An isoleucine in a strand near the end of the target chain, flanked by an arginine and a second isoleucine, is the landmark of this site. The target is a DUF5615 domain-containing protein from Bacteria candidate phyla, possibly one domain of a longer chain, and its partner is a 69-residue minibinder. All structures and outcomes described here come from computation, and none has been measured.

Target sequence: MKAIEMKFLLDENVAKSVAQGLREADFTVFHILDIGLVGATDEKVFAFAREKKLIIITHDKDFSNLIRFPLRKHYGVIILRLSNQTPPNVIFYLRRFLAARKNIKSKLVILSEGGARIIT

Starting binder: QPWVREITTGSDLVEMLLEFYGGDPKTREFLKKLRKYVKKLEKKGKSFEEILEIIAILWEAFEAWLAAQ

The landmark is target I118. Binder W3, R5 and I7 pair with this strand through backbone hydrogen bonds to target A116 and I118. In the binder's first helix, L13 and M16 rest on target I119, E19 forms a salt bridge with target R117, and F20 lies against target R81 and I110. Binder L52, in the third helix, meets target L66. Each design is made from and compared with the reference, the best design so far, which is initially the starting binder.

The first design replaces E with Q at position 6, and the modelled interaction is essentially unchanged. Binder E6 only grazes target R101, I118 and T120, which may be why its charge counts for little here. The variant cannot be placed with confidence, so that reading is tentative, and the reference stays.

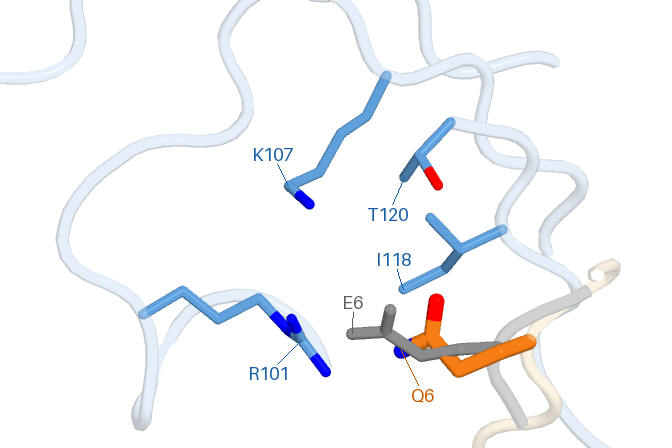
E to Q at position 6 near target R101, I118 and T120, with the old side chain in gray, the new one in orange and target residues in blue, as in all close-ups. These views use one predicted model apiece and draw its polar contacts as dashes; the text counts only contacts that most of the models share.

Changing W to Y at position 3 and I to P at position 7 is predicted to destabilize the complex. Binder W3 covers target R96, F97 and A116, while I7 lies along target R117, I118 and I119. Tyrosine offers a smaller ring, and proline lacks the backbone NH used in strand pairing. Either could matter, but the variant has no reliable pose and the effects cannot be separated.

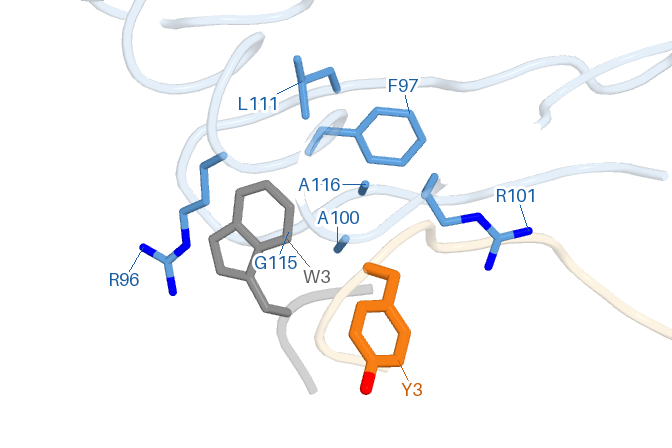
W to Y at position 3, laid onto the reference pose beside target R96, F97 and A116.

With L to Q at position 13, the modelled interaction gets weaker. Binder L13 packs against target I119, and a polar amide is probably a poor substitute beside that hydrocarbon side chain. Where the glutamine would sit is uncertain.

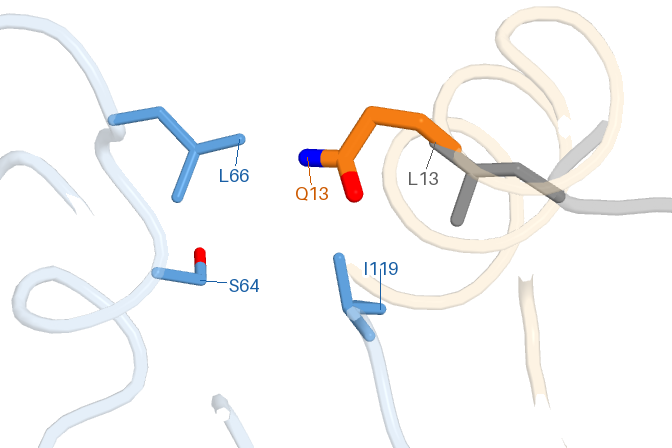
L to Q at position 13, with target S64, L66 and I119.

The next design combines R to A at position 5, F to L at position 48 and E to D at position 60, and is predicted to destabilize the complex. Binder R5 pairs with the target strand, F48 brushes target I119 and T120, and E60 has no persistent contact. Without a dependable pose, the loss cannot be assigned to any one replacement.

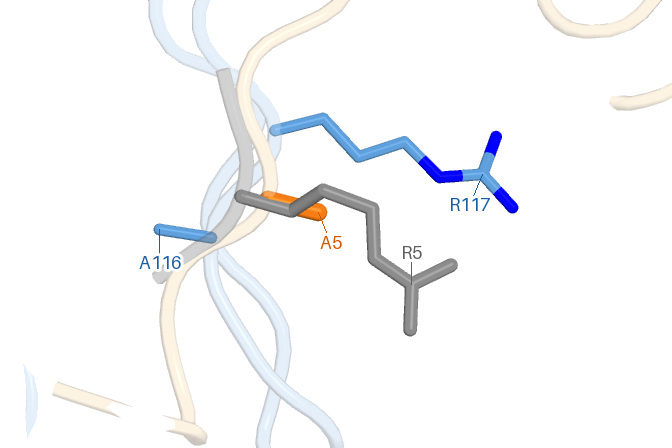
R to A at position 5, next to target A116 and R117.

V to F at position 4, E to V at position 6 and F to H at position 20 together make the modelled interaction weaker. Binder V4 fits against target A116 and I118, where a ring may be too bulky, and histidine would bring polarity to the contact of binder F20 with target R81 and I110. E6 is peripheral in the reference. These remain conjectures, since the variant's placement is unresolved.

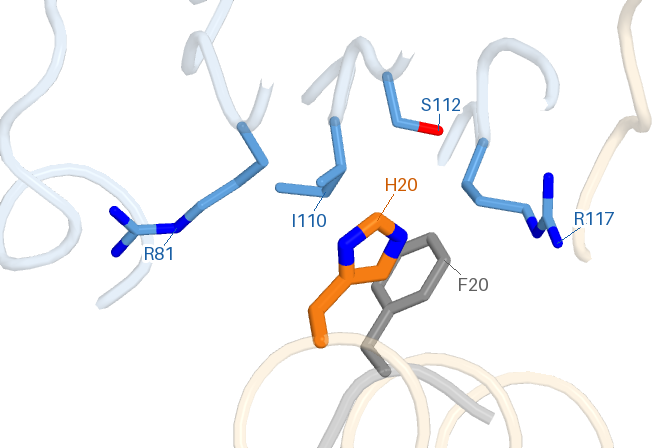
F to H at position 20, among target R81, I110 and R117.

R to G at position 5, made alone, is predicted to destabilize the complex. Binder R5 sits near the like charge of target R117, so removing it might seem helpful. Its backbone, however, bonds to target A116 and I118, and flexible glycine plausibly holds that strand geometry less well. No trustworthy pose is available to check this.

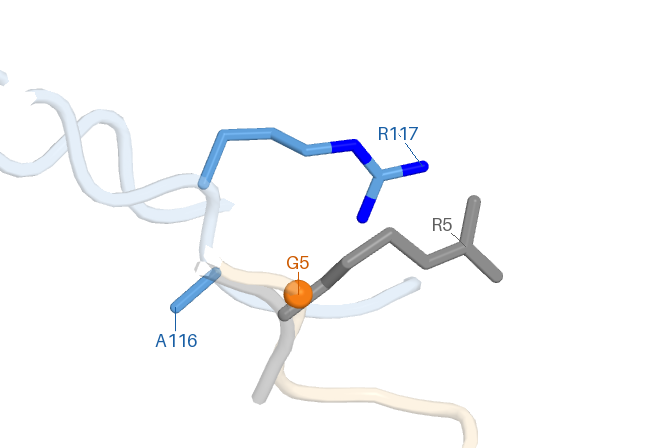
R to G at position 5, beside target A116 and R117.

Replacing E with Y at position 63 leaves the modelled interaction about as strong as before. Neither side chain keeps a steady hold on the target. Binder M16 gains contact with target I110, to no evident benefit, and the starting binder remains the reference.

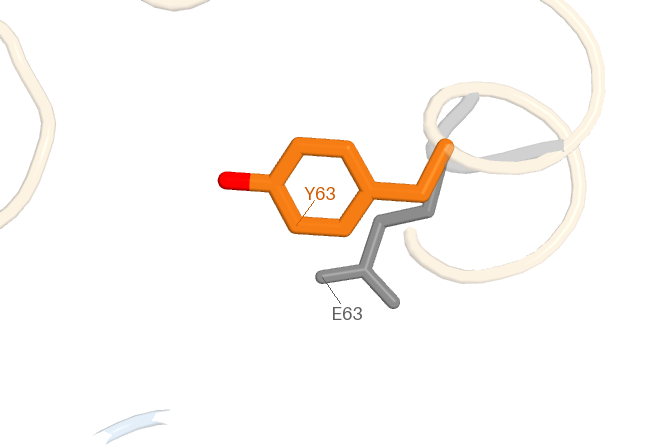
E to Y at position 63, with the earlier binder laid onto the new pose and no target residue near enough to draw.

With V to I at position 4 and L to M at position 52, the modelled interaction gets much stronger. Binder I4 keeps target I118 and exchanges contact with target A116 for F97. Binder M52 retains target L66 and also reaches L71, while binder W3 gains target A100. Both replacements appear to extend nonpolar packing, though their shares of the gain are unknown. This design becomes the reference.

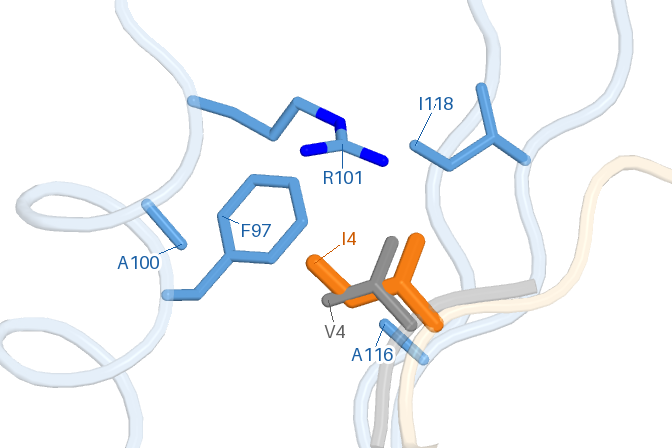
V to I at position 4, with target F97, A116 and I118.

A design carrying R to F at position 5, E to F at position 6 and M to S at position 16 is predicted to destabilize the complex severely. It puts adjacent aromatic rings on the binder's pairing strand and swaps the methionine resting on target I119 for a small polar residue. Lost packing and a disturbed strand are both possible causes, but no convincing pose emerges.

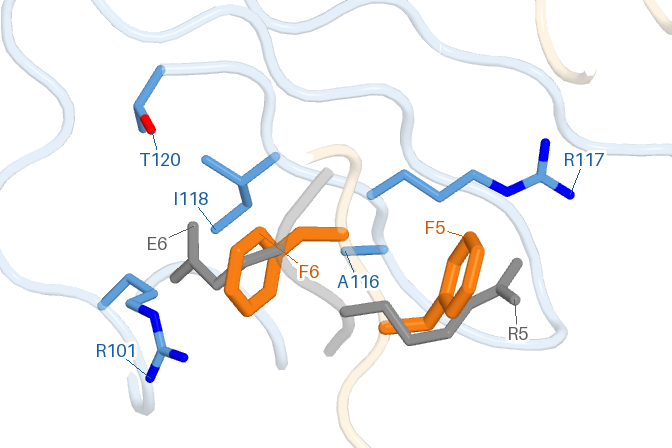
R to F at position 5 and E to F at position 6, laid onto the reference pose near target R101, R117 and I118.

When the only replacement is E to L at position 6, the modelled interaction gets weaker. Leucine packs against target I118, which glutamate merely skims, but binder W3 loses target F97 and A100. The local gain seems to come at the expense of a more valuable contact nearby.

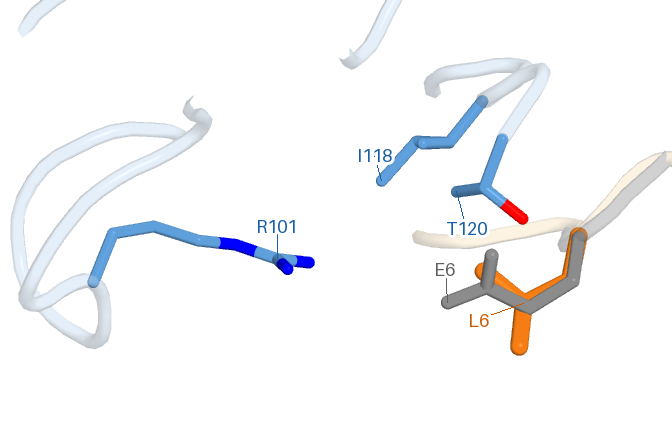
E to L at position 6, facing target R101, I118 and T120.

Three replacements in the first helix, E to D at position 19, F to M at position 20 and Y to F at position 21, are predicted to stabilize the complex. Binder D19 keeps the salt bridges that E19 makes with target R81 and R117 in the reference, and trades packing on R81 for a hydrogen bond from its own backbone. Binder M20 preserves contact with target R81 and I110 and adds packing and a backbone hydrogen bond to target K61. Binder F21 gives up the tyrosine's hydrogen bonds to target K61 and S64 and leans on K61 instead, while binder Q1 gains target A100. The helix may seat better as a whole, and all three replacements enter the reference.

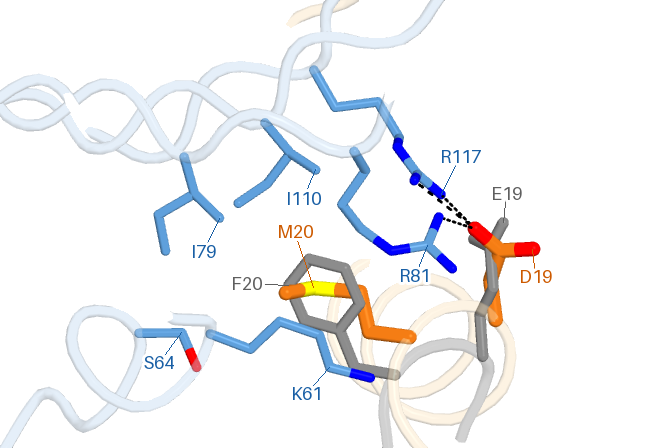
F to M at position 20 and E to D at position 19, with target K61, R81, I110 and R117.

M to I at position 52 makes the modelled interaction much weaker. Binder M52 spans target L66 and L71, whereas isoleucine hardly reaches L66 and misses L71. A like-charge approach between binder E63 and target D62 disappears without making up the loss. Both side chains are nonpolar, so length and shape probably decide the result.

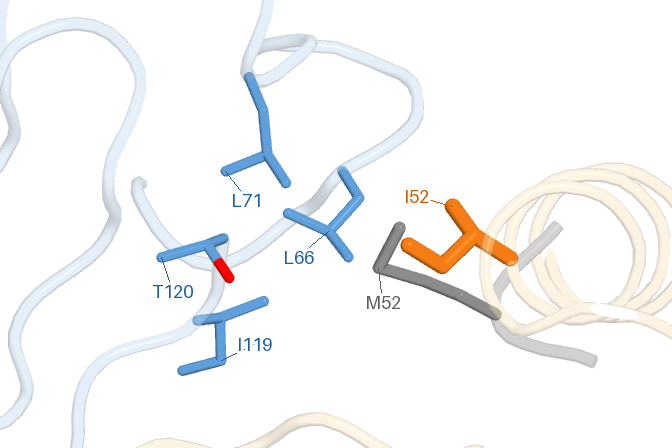
M to I at position 52, near target L66 and L71.

W to M at position 59 is predicted to stabilize the complex, and the design becomes the reference. Neither residue contacts the target consistently. Binder E63 is no longer close to target D62, which may relieve some repulsion, but the contacts do not fully explain the gain.

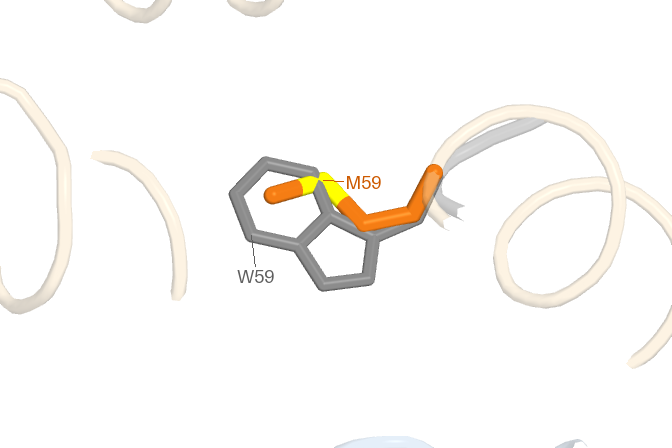
W to M at position 59, with no target residue close enough to be shown.

With A to F at position 56, the modelled interaction gets weaker. Binder A56 touches target I67, and the ring spreads across target S64, N65, L66 and I67. Meanwhile binder M52 loses target L71. The added bulk may prop the helix away from the target loop, undoing an existing fit.

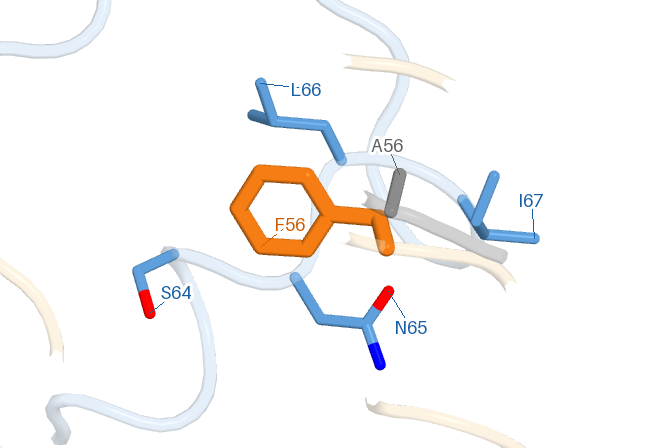
A to F at position 56, against target S64, N65, L66 and I67.

Exchanging Q for K at position 1 has no appreciable effect on predicted stability. Lysine drops the contact of binder Q1 with target A100. Binder W3 also leaves A100, but picks up target Y93 and L111 and a hydrogen bond to the backbone of target E113. These changes may offset each other, and the reference keeps Q1.

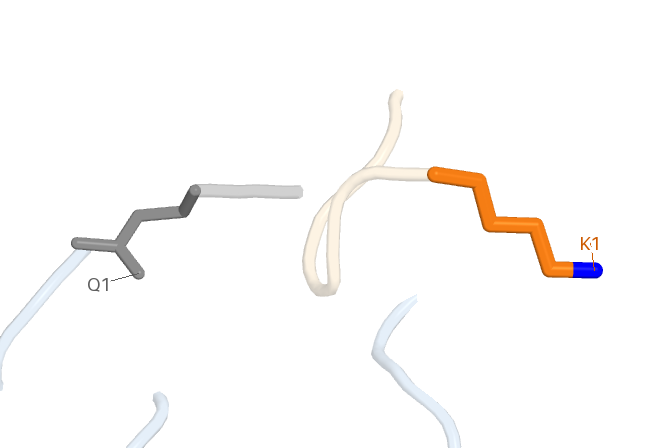
Q to K at position 1, with the earlier binder laid onto the new pose and no target residue within drawing range.

E to D at position 60, this time alone, makes the modelled interaction stronger. In the current reference, binder E60 packs against target I67. Aspartate keeps that contact and adds packing and a hydrogen bond with target N65, suggesting that the shorter side chain places the same charge more suitably. The replacement is carried forward, although it also belonged to an earlier combination that fared worse.

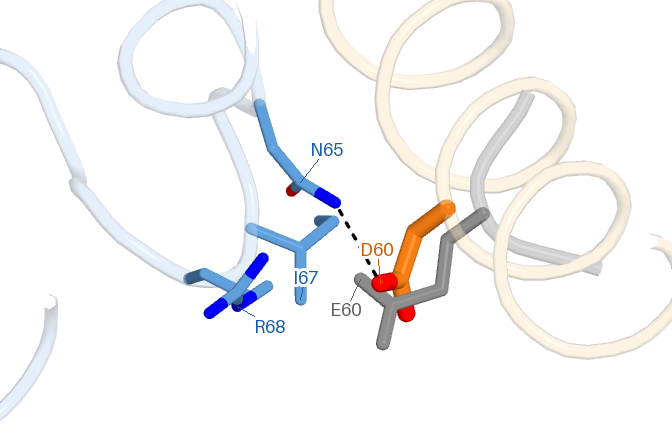
E to D at position 60, with target N65, I67 and R68.

Combining I to L at position 4, F to W at position 21 and I to T at position 57 is predicted to destabilize the complex. Binder I4 here touches target F97, R101 and I118, while leucine keeps only F97. Binder W21 retains target K61 and adds contact with target D62 and a hydrogen bond to target S64, and position 57 stays marginal to target I67. Binder Q1 loses target A100, and binder D19 loses its salt bridge to target R81. The losses apparently outweigh the gains, though no single replacement can be blamed.

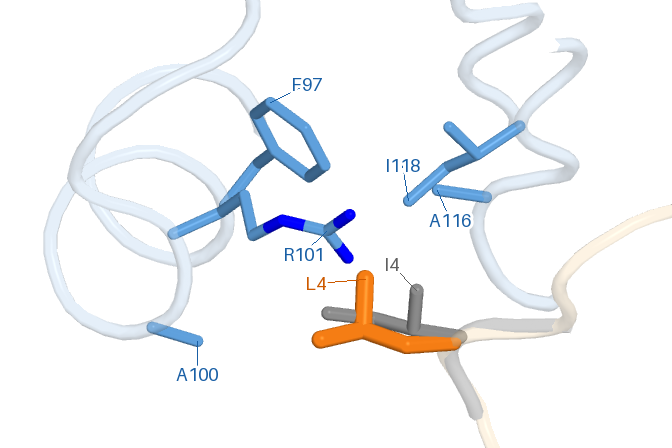
I to L at position 4, among target F97, R101 and I118.

With R to H at position 5, E to R at position 6 and D to R at position 19, the modelled interaction gets far weaker. Binder H5 maintains strand pairing but no longer packs on target R117. Binder E6, by now salt-bridged to target R101 and packed on I118, gives way to an arginine that hydrogen-bonds to target T120 but faces the positive charges of target R101 and K107. Binder R19 forfeits the salt bridges to target R81 and R117 and brings like charge near R117. Binder W3 and D60 also lose packing on target G115 and N65, respectively. Charge reversal is a likely cause, though it is not isolated.

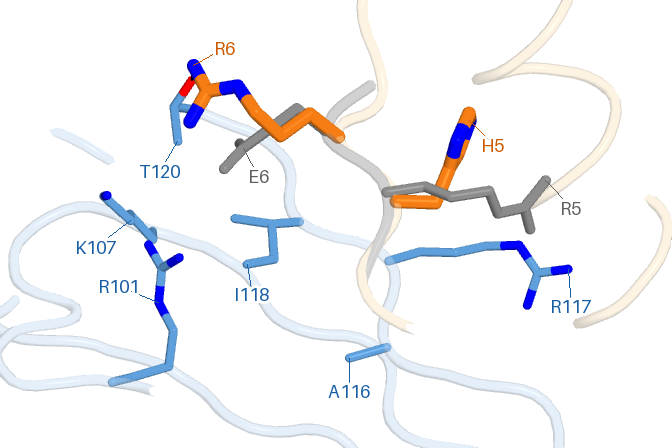
R to H at position 5 and E to R at position 6, near target R101, K107, R117 and T120.

The best design overall is the reference established by E to D at position 60, which also carries I4, D19, M20, F21, M52 and M59. Its interface is modelled with confidence, and it is predicted to bind far more strongly than the starting binder.

Final binder: QPWIREITTGSDLVEMLLDMFGGDPKTREFLKKLRKYVKKLEKKGKSFEEIMEIIAILMDAFEAWLAAQ

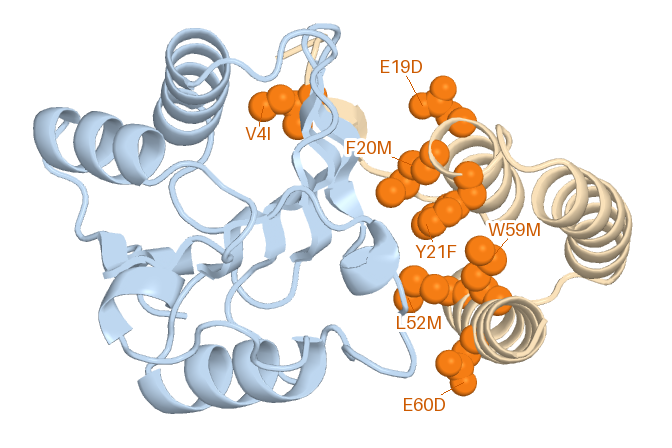
The final complex, with the target in pale blue, the binder in pale orange and side chains that differ from the start as orange spheres.

For this target, the predictions favor a binder whose positions 3 to 7 pair with the strand around target I118, with tryptophan at 3 over target R96, F97 and A100, arginine retained at 5, and isoleucines at 4 and 7. They favor nonpolar residues at binder positions 13, 16, 20 and 21, facing target I119, I110 and the stem of K61, and acidic residues at 6 and 19 opposite target R101, R81 and R117. Along the target loop, the preferred binder residues are a long, flexible methionine at 52 for L66 and L71, a small alanine at 56, and aspartate at 60 for N65, with methionine preferred to tryptophan at 59, off the contact surface. The computed outcomes argue against glycine at 5, leucine at 6, glutamine at 13, isoleucine at 52 and phenylalanine at 56, and, from combined replacements only, against proline at 7 and positive charge at 6 and 19. An added contact appears worthwhile chiefly when the neighbouring packing survives it.